The target was ribosomal-protein-S5p-alanine acetyltransferase from Rhizobiaceae.

Target sequence: MTVLEGAKVRLRRVSSEDAEARFALGTDAEIVNMFGVSLSDAKPMTRDAVEQWAEGQANSPYAWAIEVEGCLVGEIKLHSINVHDRRASMAIGKYDRTRLGKGVGTEAIRLLLRHAFTELKLHRIGIRVLAYNERAIRAYTKCGFIIEGRERETAFVDGSWQDDLMMGLLSTEYLT

Starting minibinder sequence: DKEFNRKLYAMVNEAINIDDKELFEKAKAMAKKYYGDDVKFIESPYKFIMIFIKKDGEYELLFFFIPQ

A model of the two together, with the target as the first chain:
């Protein structure tokens, strides 16, 4: 299992100890709304749910806890992995707005991209983001992601239809 | 319920990791068979999957897969 070390951010294996930390953080409705969860659906995970999350992710070679100053602040992962086509999608989720300084998300993304392109030898990383999530779009753009398309009115959030942006990054763009 | 939920989590997580839509439909069917009308899925296929279980008239969040 790989630990990815940055200046301020450490990507590490999810462990059983993360269940208690995540349970204590609860669910920030504003954060989950940026993934397309309507505010009325934002509920805290039960203790059993966080334990199962921690257990389920602990052995994944494609999932990392995001740690800042020794504290769990989020997770980042690769999913929709296609080995033949050498591509995956990336997802990053934050749990605690109060510990997220400028650059935490960007550093986590860069650490994973370096790993994905240089060690996993992937060719392409994709990501989808709601068009209203301007902060995330800016972070992905800073990391080199390029907008590849817009899927109109694909999500129903808080009583209205919202667009997705599709973004991608190629290994040849990252490594050059 | 714990053992079943562990199996359900593993199936959904694997389906997401390899983009296996058939495995995801199997997981949904398995959950419906086990919990009946007490299970509810709220999903945006590209961003999240939330699975709720109704207990004592109220929905509790069983799983939340934020990366999608």
């Amino acid at each position: 299992m790989t630990v990815l070390e940055g200046a301020k951010v450490r990507l590490r294996r999810v462990s059983s100890e993360d269940a208690e930390a995540r349970f204590a953080l609860g669910t920030d409705a504003e954060i989950v709304n940026m993934f397309g969860v309507s505010l009325s659906d934002a509920k805290p995970m039960t203790r059993d749910a966080v334990e199962q999350w921690a257990e389920g992710q602990a052995n994944s070679p494609y999932a990392w806890a995001i740690e800042v100053e020794g504290c769990l602040v989020g997770e980042i992962k690769l999913h929709s992995i296609n080995v033949h086509d050498r591509r995956a999608s990336m997802a990053i989720g934050k749990y605690d707005r109060t510990r997220l300084g400028k650059g935490v998300g960007t550093e986590a993304i860069r650490l994973l991209l370096r790993h994905a392109f240089t060690e996993l030898k992937l060719h392409r990383i994709g990501i989808r983001v709601l068009a209203y999530n301007e902060r995330a779009i800016r972070a992905y753009t800073k990391c080199g992601f390029i907008i590849e398309g817009r899927e109109r009115e694909t999500a129903f959030v808080d009583g209205s239809w919202q667009d997705d942006l599709m973004m991608g990054l190629l290994s040849t763009e990252y490594l050059t | 319920d714990k053992e079943f939920n562990r199996k359900l989590y593993a199936m959904v997580n694997e389906a997401i990791n390899i983009d296996d839509k058939e495995l995801f439909e199997k997981a949904k069917a398995m959950a419906k068979k086990y919990y009946g009308d007490d299970v509810k899925f709220i999903e945006s296929p590209y961003k999240f999957i939330m699975i709720f279980i109704k207990k004592d008239g109220e929905y509790e969040l069983l799983f939340f897969f934020i990366p999608q």

All structures and outcomes described here were computed, not measured.

## Variant 1: I18T

The complex bearing I18T was predicted to be about as tight as that of the starting design, the initial reference. Binder I18, in the first helix, only grazed target S80 and I81, and threonine made no persistent contact. There was apparently little to lose here, and the reference was unchanged.

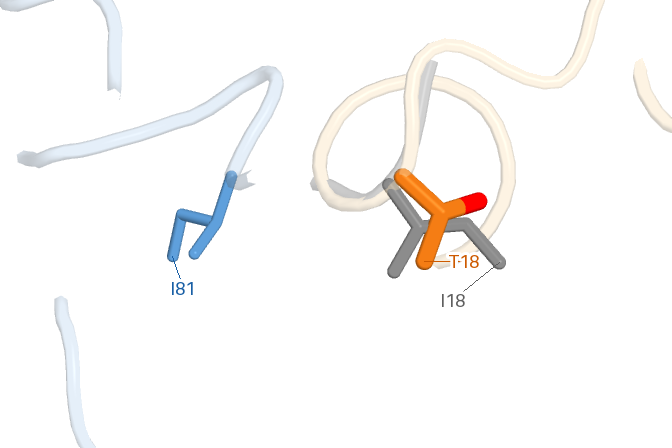
I18T near target I81, with the old side chain in gray, the new one in orange and target residues in blue. The close-ups each come from a single predicted structure, whose polar contacts are dashed; the text goes by what most predictions agree on, which may be fewer bonds.

## Variant 2: L61E

In the prediction, L61E appeared to compromise binding severely. Binder L61, on the third strand, had rested against target K43 and M45, whereas the variant could not be placed reliably on the target. A carboxylate may be poorly suited to lying against methionine and the hydrocarbon portion of lysine, despite the latter's positive charge. Leucine was retained.

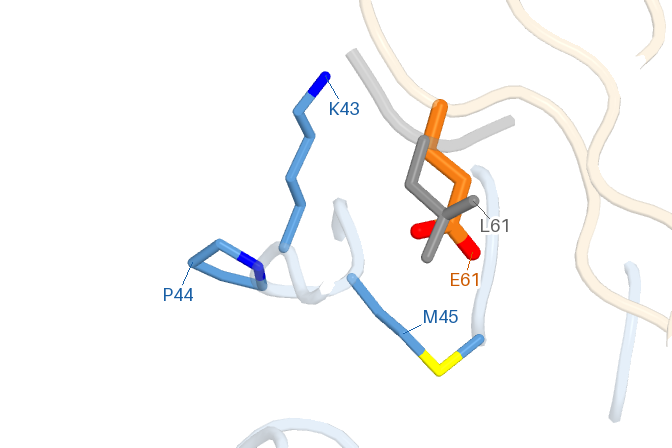
L61E with target K43, P44 and M45.

## Variant 3: Y9S

The Y9S substitution greatly reduced predicted affinity. From the first helix, binder Y9 had packed against target Q52, W53 and G56 and hydrogen-bonded to Q57. Serine keeps a hydroxyl but lacks the ring's surface and reach, which may explain why no well-defined complex emerged. Tyrosine was kept.

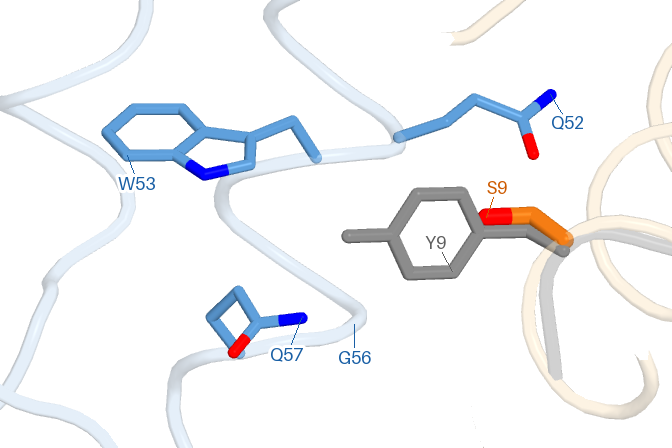
Y9S overlaid on the reference pose, with target Q52, W53, G56 and Q57.

## Variant 4: K47R

The binder carrying K47R outperformed the reference in modelled binding. On the binder's second strand, arginine preserved the lysine's packing against target L130 and its salt bridge with D164. It added contacts with target F35 and A155 and a hydrogen bond to the T154 backbone, while binder L61 gained target P44. The broad guanidinium group, with its additional hydrogen-bond donors, plausibly compensated for approaching the like-charged target R128. This variant became the reference.

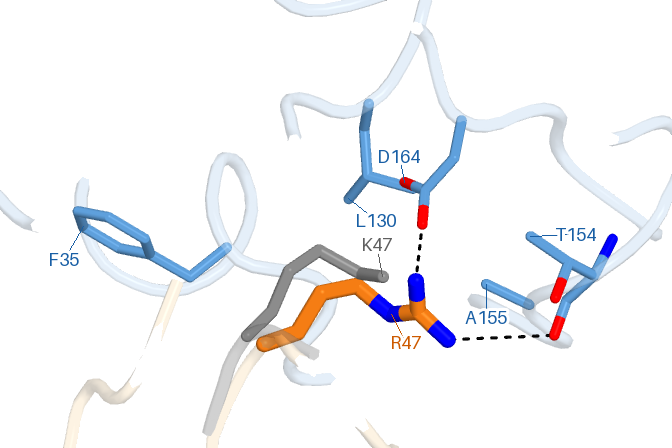
K47R with target F35, L130, T154, A155 and D164.

## Variant 5: I16N

With I16N, computed binding deteriorated sharply. Binder I16, in the first helix, had lain against target H79 and formed a backbone-to-backbone hydrogen bond with S80. The variant had no dependable binding orientation, suggesting that a polar amide could not replace the nonpolar packing. It was not carried forward.

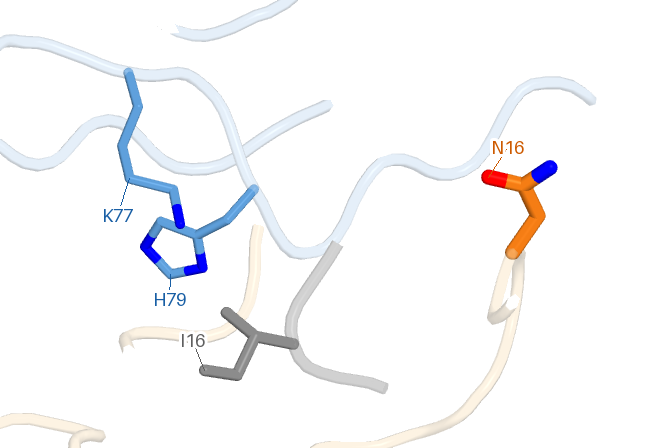
I16N overlaid on the reference pose, with target K77 and H79.

## Variant 6: L61D

L61D was predicted to impair binding greatly. In the reference, binder L61 covered target K43, P44 and M45; with aspartate, the arrangement of the complex became uncertain. Both acidic replacements thus fared poorly regardless of length, consistent with a need for nonpolar contact here. Leucine again stayed.

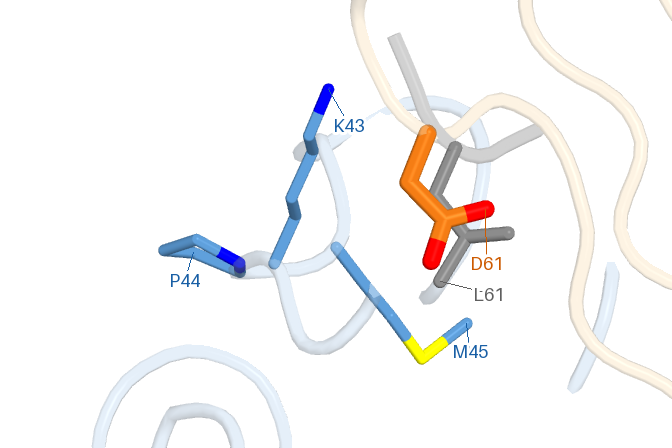
L61D with target K43, P44 and M45.

## Variant 7: N13Q

The modelled complex with N13Q was likely no different in strength from the reference. The longer amide, projecting from the binder's first helix, still hydrogen-bonded to target Q57, so either length seemed to serve. Elsewhere, binder R47 lost its contact with target A155. The substitution was not adopted.

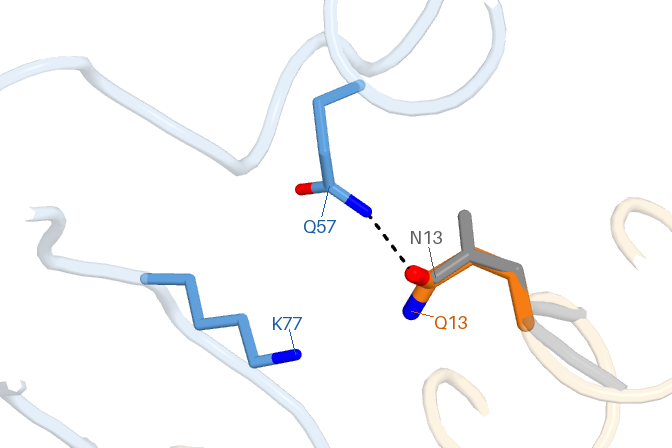
N13Q with target Q57 and K77.

## Variant 8: I16Q

By the calculation, I16Q appeared to weaken binding drastically. Binder I16 had supplied packing against target H79 and a backbone bond to S80, but no trustworthy placement was obtained with glutamine. Since asparagine had behaved similarly, polarity or the loss of isoleucine's branched shape seemed a likelier cause than amide length. Isoleucine was retained.

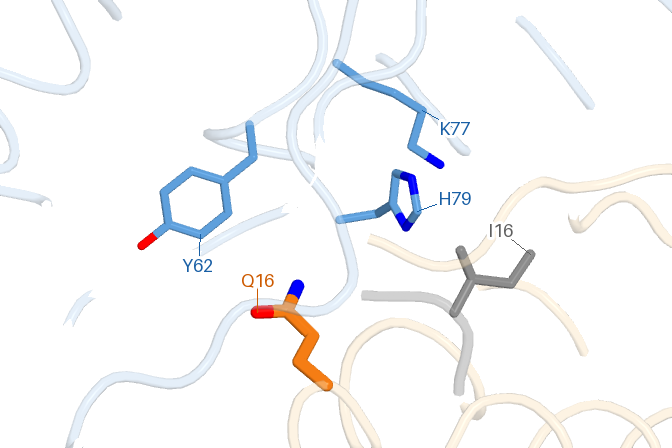
I16Q overlaid on the reference pose, with target Y62, K77 and H79.

## Variant 9: Q68H

The Q68H substitution was neutral with respect to predicted affinity. The binder's C-terminal Q68 had made a backbone hydrogen bond to target H79, while histidine found no lasting partner. That bond apparently contributed little in this setting, perhaps because chain ends are often mobile. The reference stood.

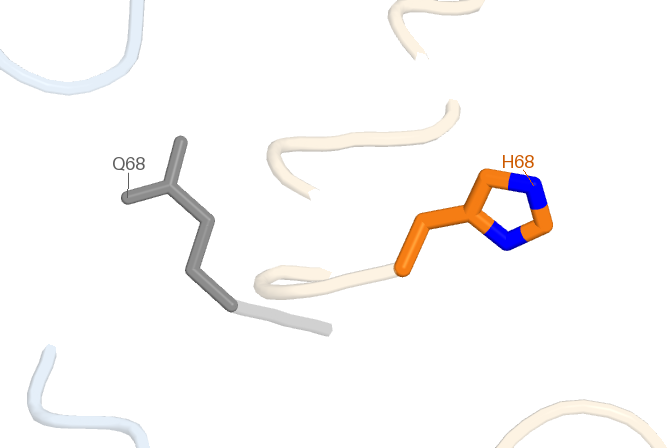
Q68H with the earlier binder overlaid on the new pose and no target residue near enough to be drawn.

## Variant 10: N17D

The binder carrying N17D matched the reference in modelled binding. Aspartate, in the binder's first helix, kept the backbone hydrogen bonds to target S80 and I81 and added a salt bridge with K77. The cost of stripping water from the charges may have offset their attraction. Asparagine was kept.

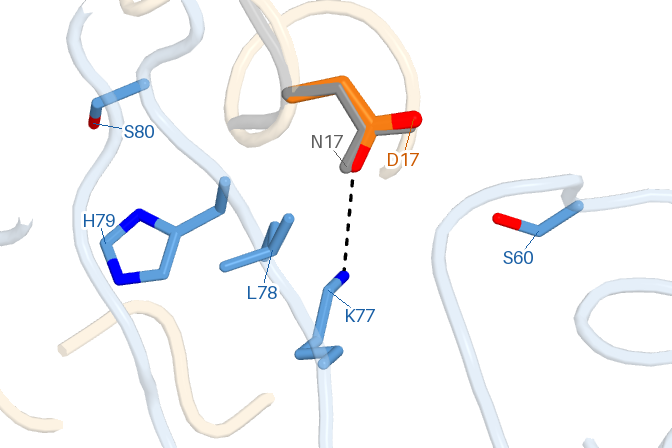
N17D with target S60, K77, L78, H79 and S80.

## Variant 11: P67L

With P67L, computed binding improved greatly. In the reference, binder P67, in the C-terminal loop, made a backbone hydrogen bond to target H79; leucine kept this bond and also packed against the histidine. Neighbouring binder I66 gained packing against target E75 and a backbone bond to K77, and binder R6 gained a backbone bond to target Q52.

Meanwhile, binder N13 lost its hydrogen bond to target Q57, and binder R47 lost both its bond to target T154 and its proximity to R128. A larger nonpolar side chain and release from proline's backbone constraint may together have let the terminal segment settle more closely. This variant, carrying K47R and P67L, became the reference.

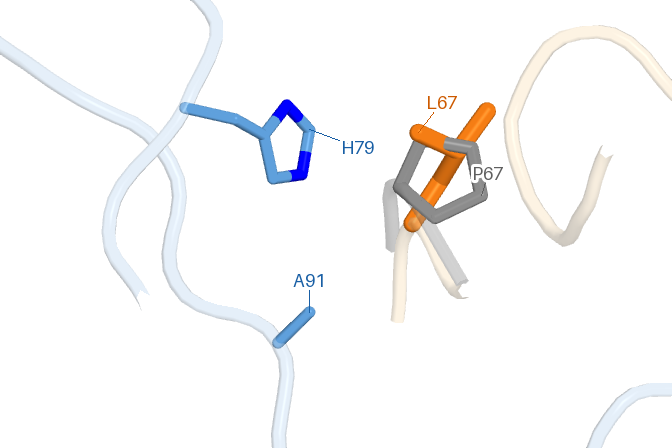
P67L with target H79 and A91.

## Variant 12: Y59F

Y59F was predicted to make no appreciable difference to binding. Binder Y59, on the third strand, had formed a backbone hydrogen bond to target K43, which phenylalanine only brushed. Hydrogen bonds returned between binder N13 and target Q57 and between binder R47 and the target T154 backbone. The tyrosine hydroxyl seemed dispensable, but the substitution was not carried forward.

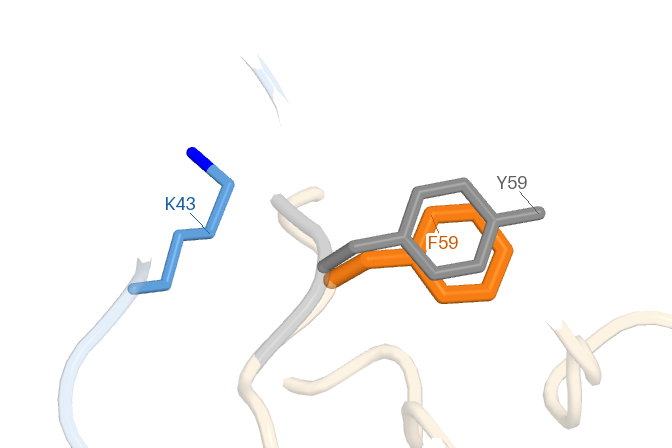
Y59F with target K43.

## Variant 13: F48Y

The complex bearing F48Y was expected to be about as tight as the reference. On the binder's second strand, either ring lay against target F35, G36 and V37, and tyrosine added a hydrogen bond to the G36 backbone. Gains elsewhere, including the bond from binder N13 to target Q57, came with losses, including backbone bonds from binder K2 and R6 to target Q52. These shifts may have cancelled out, and phenylalanine stayed.

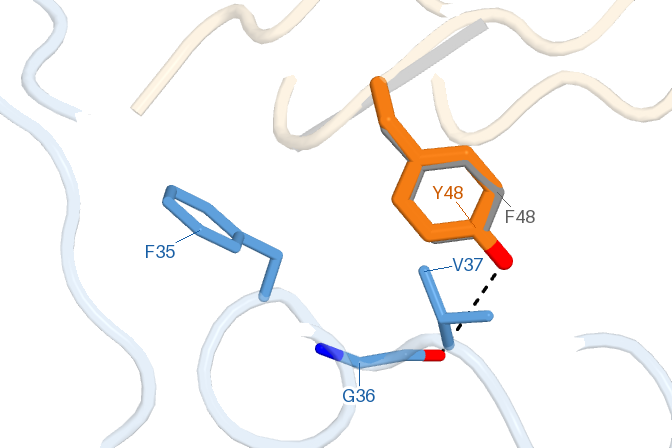
F48Y with target F35, G36 and V37.

## Variant 14: Y46G

In the prediction, Y46G appeared to boost binding. Binder Y46, in the loop before the second strand, had packed against target R128, with which glycine made only marginal contact. Adjacent binder R47 regained its bond to the target T154 backbone and again approached R128, while binder N13 recovered its bond to target Q57. The lost packing does not explain the gain; glycine's flexibility may have helped the loop position R47. This variant became the reference.

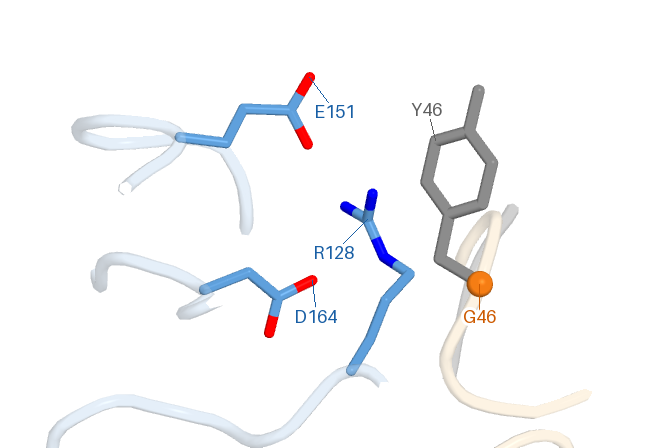
Y46G with target R128, E151 and D164.

## Variant 15: I66V

The I66V substitution left predicted affinity essentially unchanged. On the binder's third strand, valine kept the contact with target F35 and the backbone bond to K77, but no longer reached E75, A91 or I92. Binder Q68 lost target F35, while binder Y9 gained target Q52. Isoleucine's extra carbon apparently mattered little, and the reference was retained.

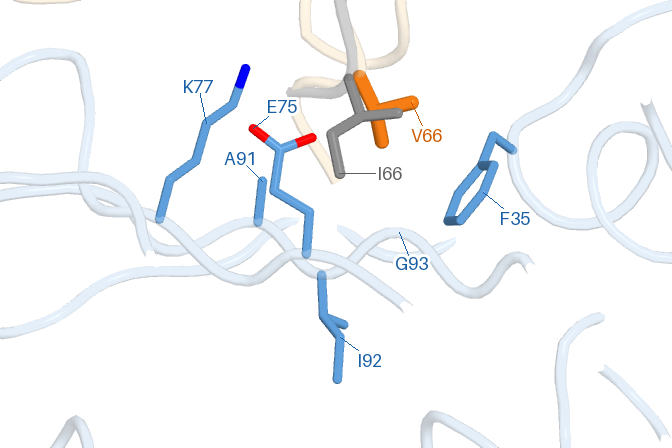
I66V with target F35, E75, K77, A91, I92 and G93.

## Resulting design and target preferences

The best design combined Y46G, K47R and P67L and was predicted to bind far better than the starting design, with a confidently modelled interface.

Final sequence: DKEFNRKLYAMVNEAINIDDKELFEKAKAMAKKYYGDDVKFIESPGRFIMIFIKKDGEYELLFFFILQ

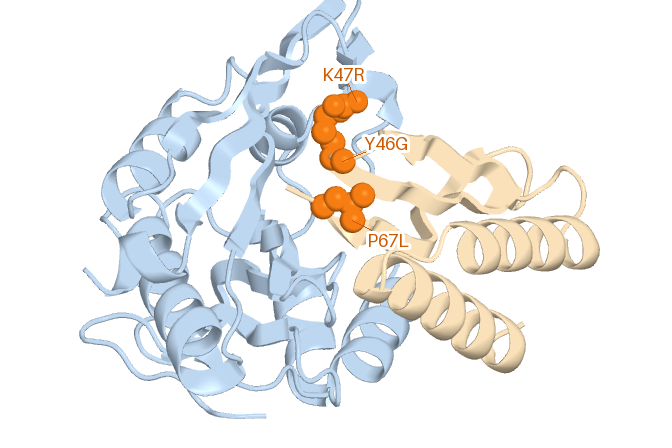
The whole final complex, with the target in pale blue, the binder in pale orange and the side chains that differ from the start as orange spheres.

The predictions favored a binder anchored by aromatic and aliphatic side chains: tyrosine at position 9 against target W53, G56 and Q57, isoleucine at 16 against target H79, and leucine at 61 across target K43, P44 and M45. They also preferred leucine over proline at 67, beside target H79, and arginine over lysine at 47, reaching target T154 and D164, with glycine preceding it at 46.

Other binder positions were more permissive, accepting either amide at 13, asparagine or aspartate at 17, threonine at 18, phenylalanine or tyrosine at 48 and 59, valine at 66 and, before P67L was introduced, histidine at 68. An added salt bridge at 17 or hydrogen bond at 48 brought no predicted advantage. The changes to avoid, according to the models, were those that traded packing surface for polarity or charge at the anchors: serine at 9, an amide at 16 and an acid at 61.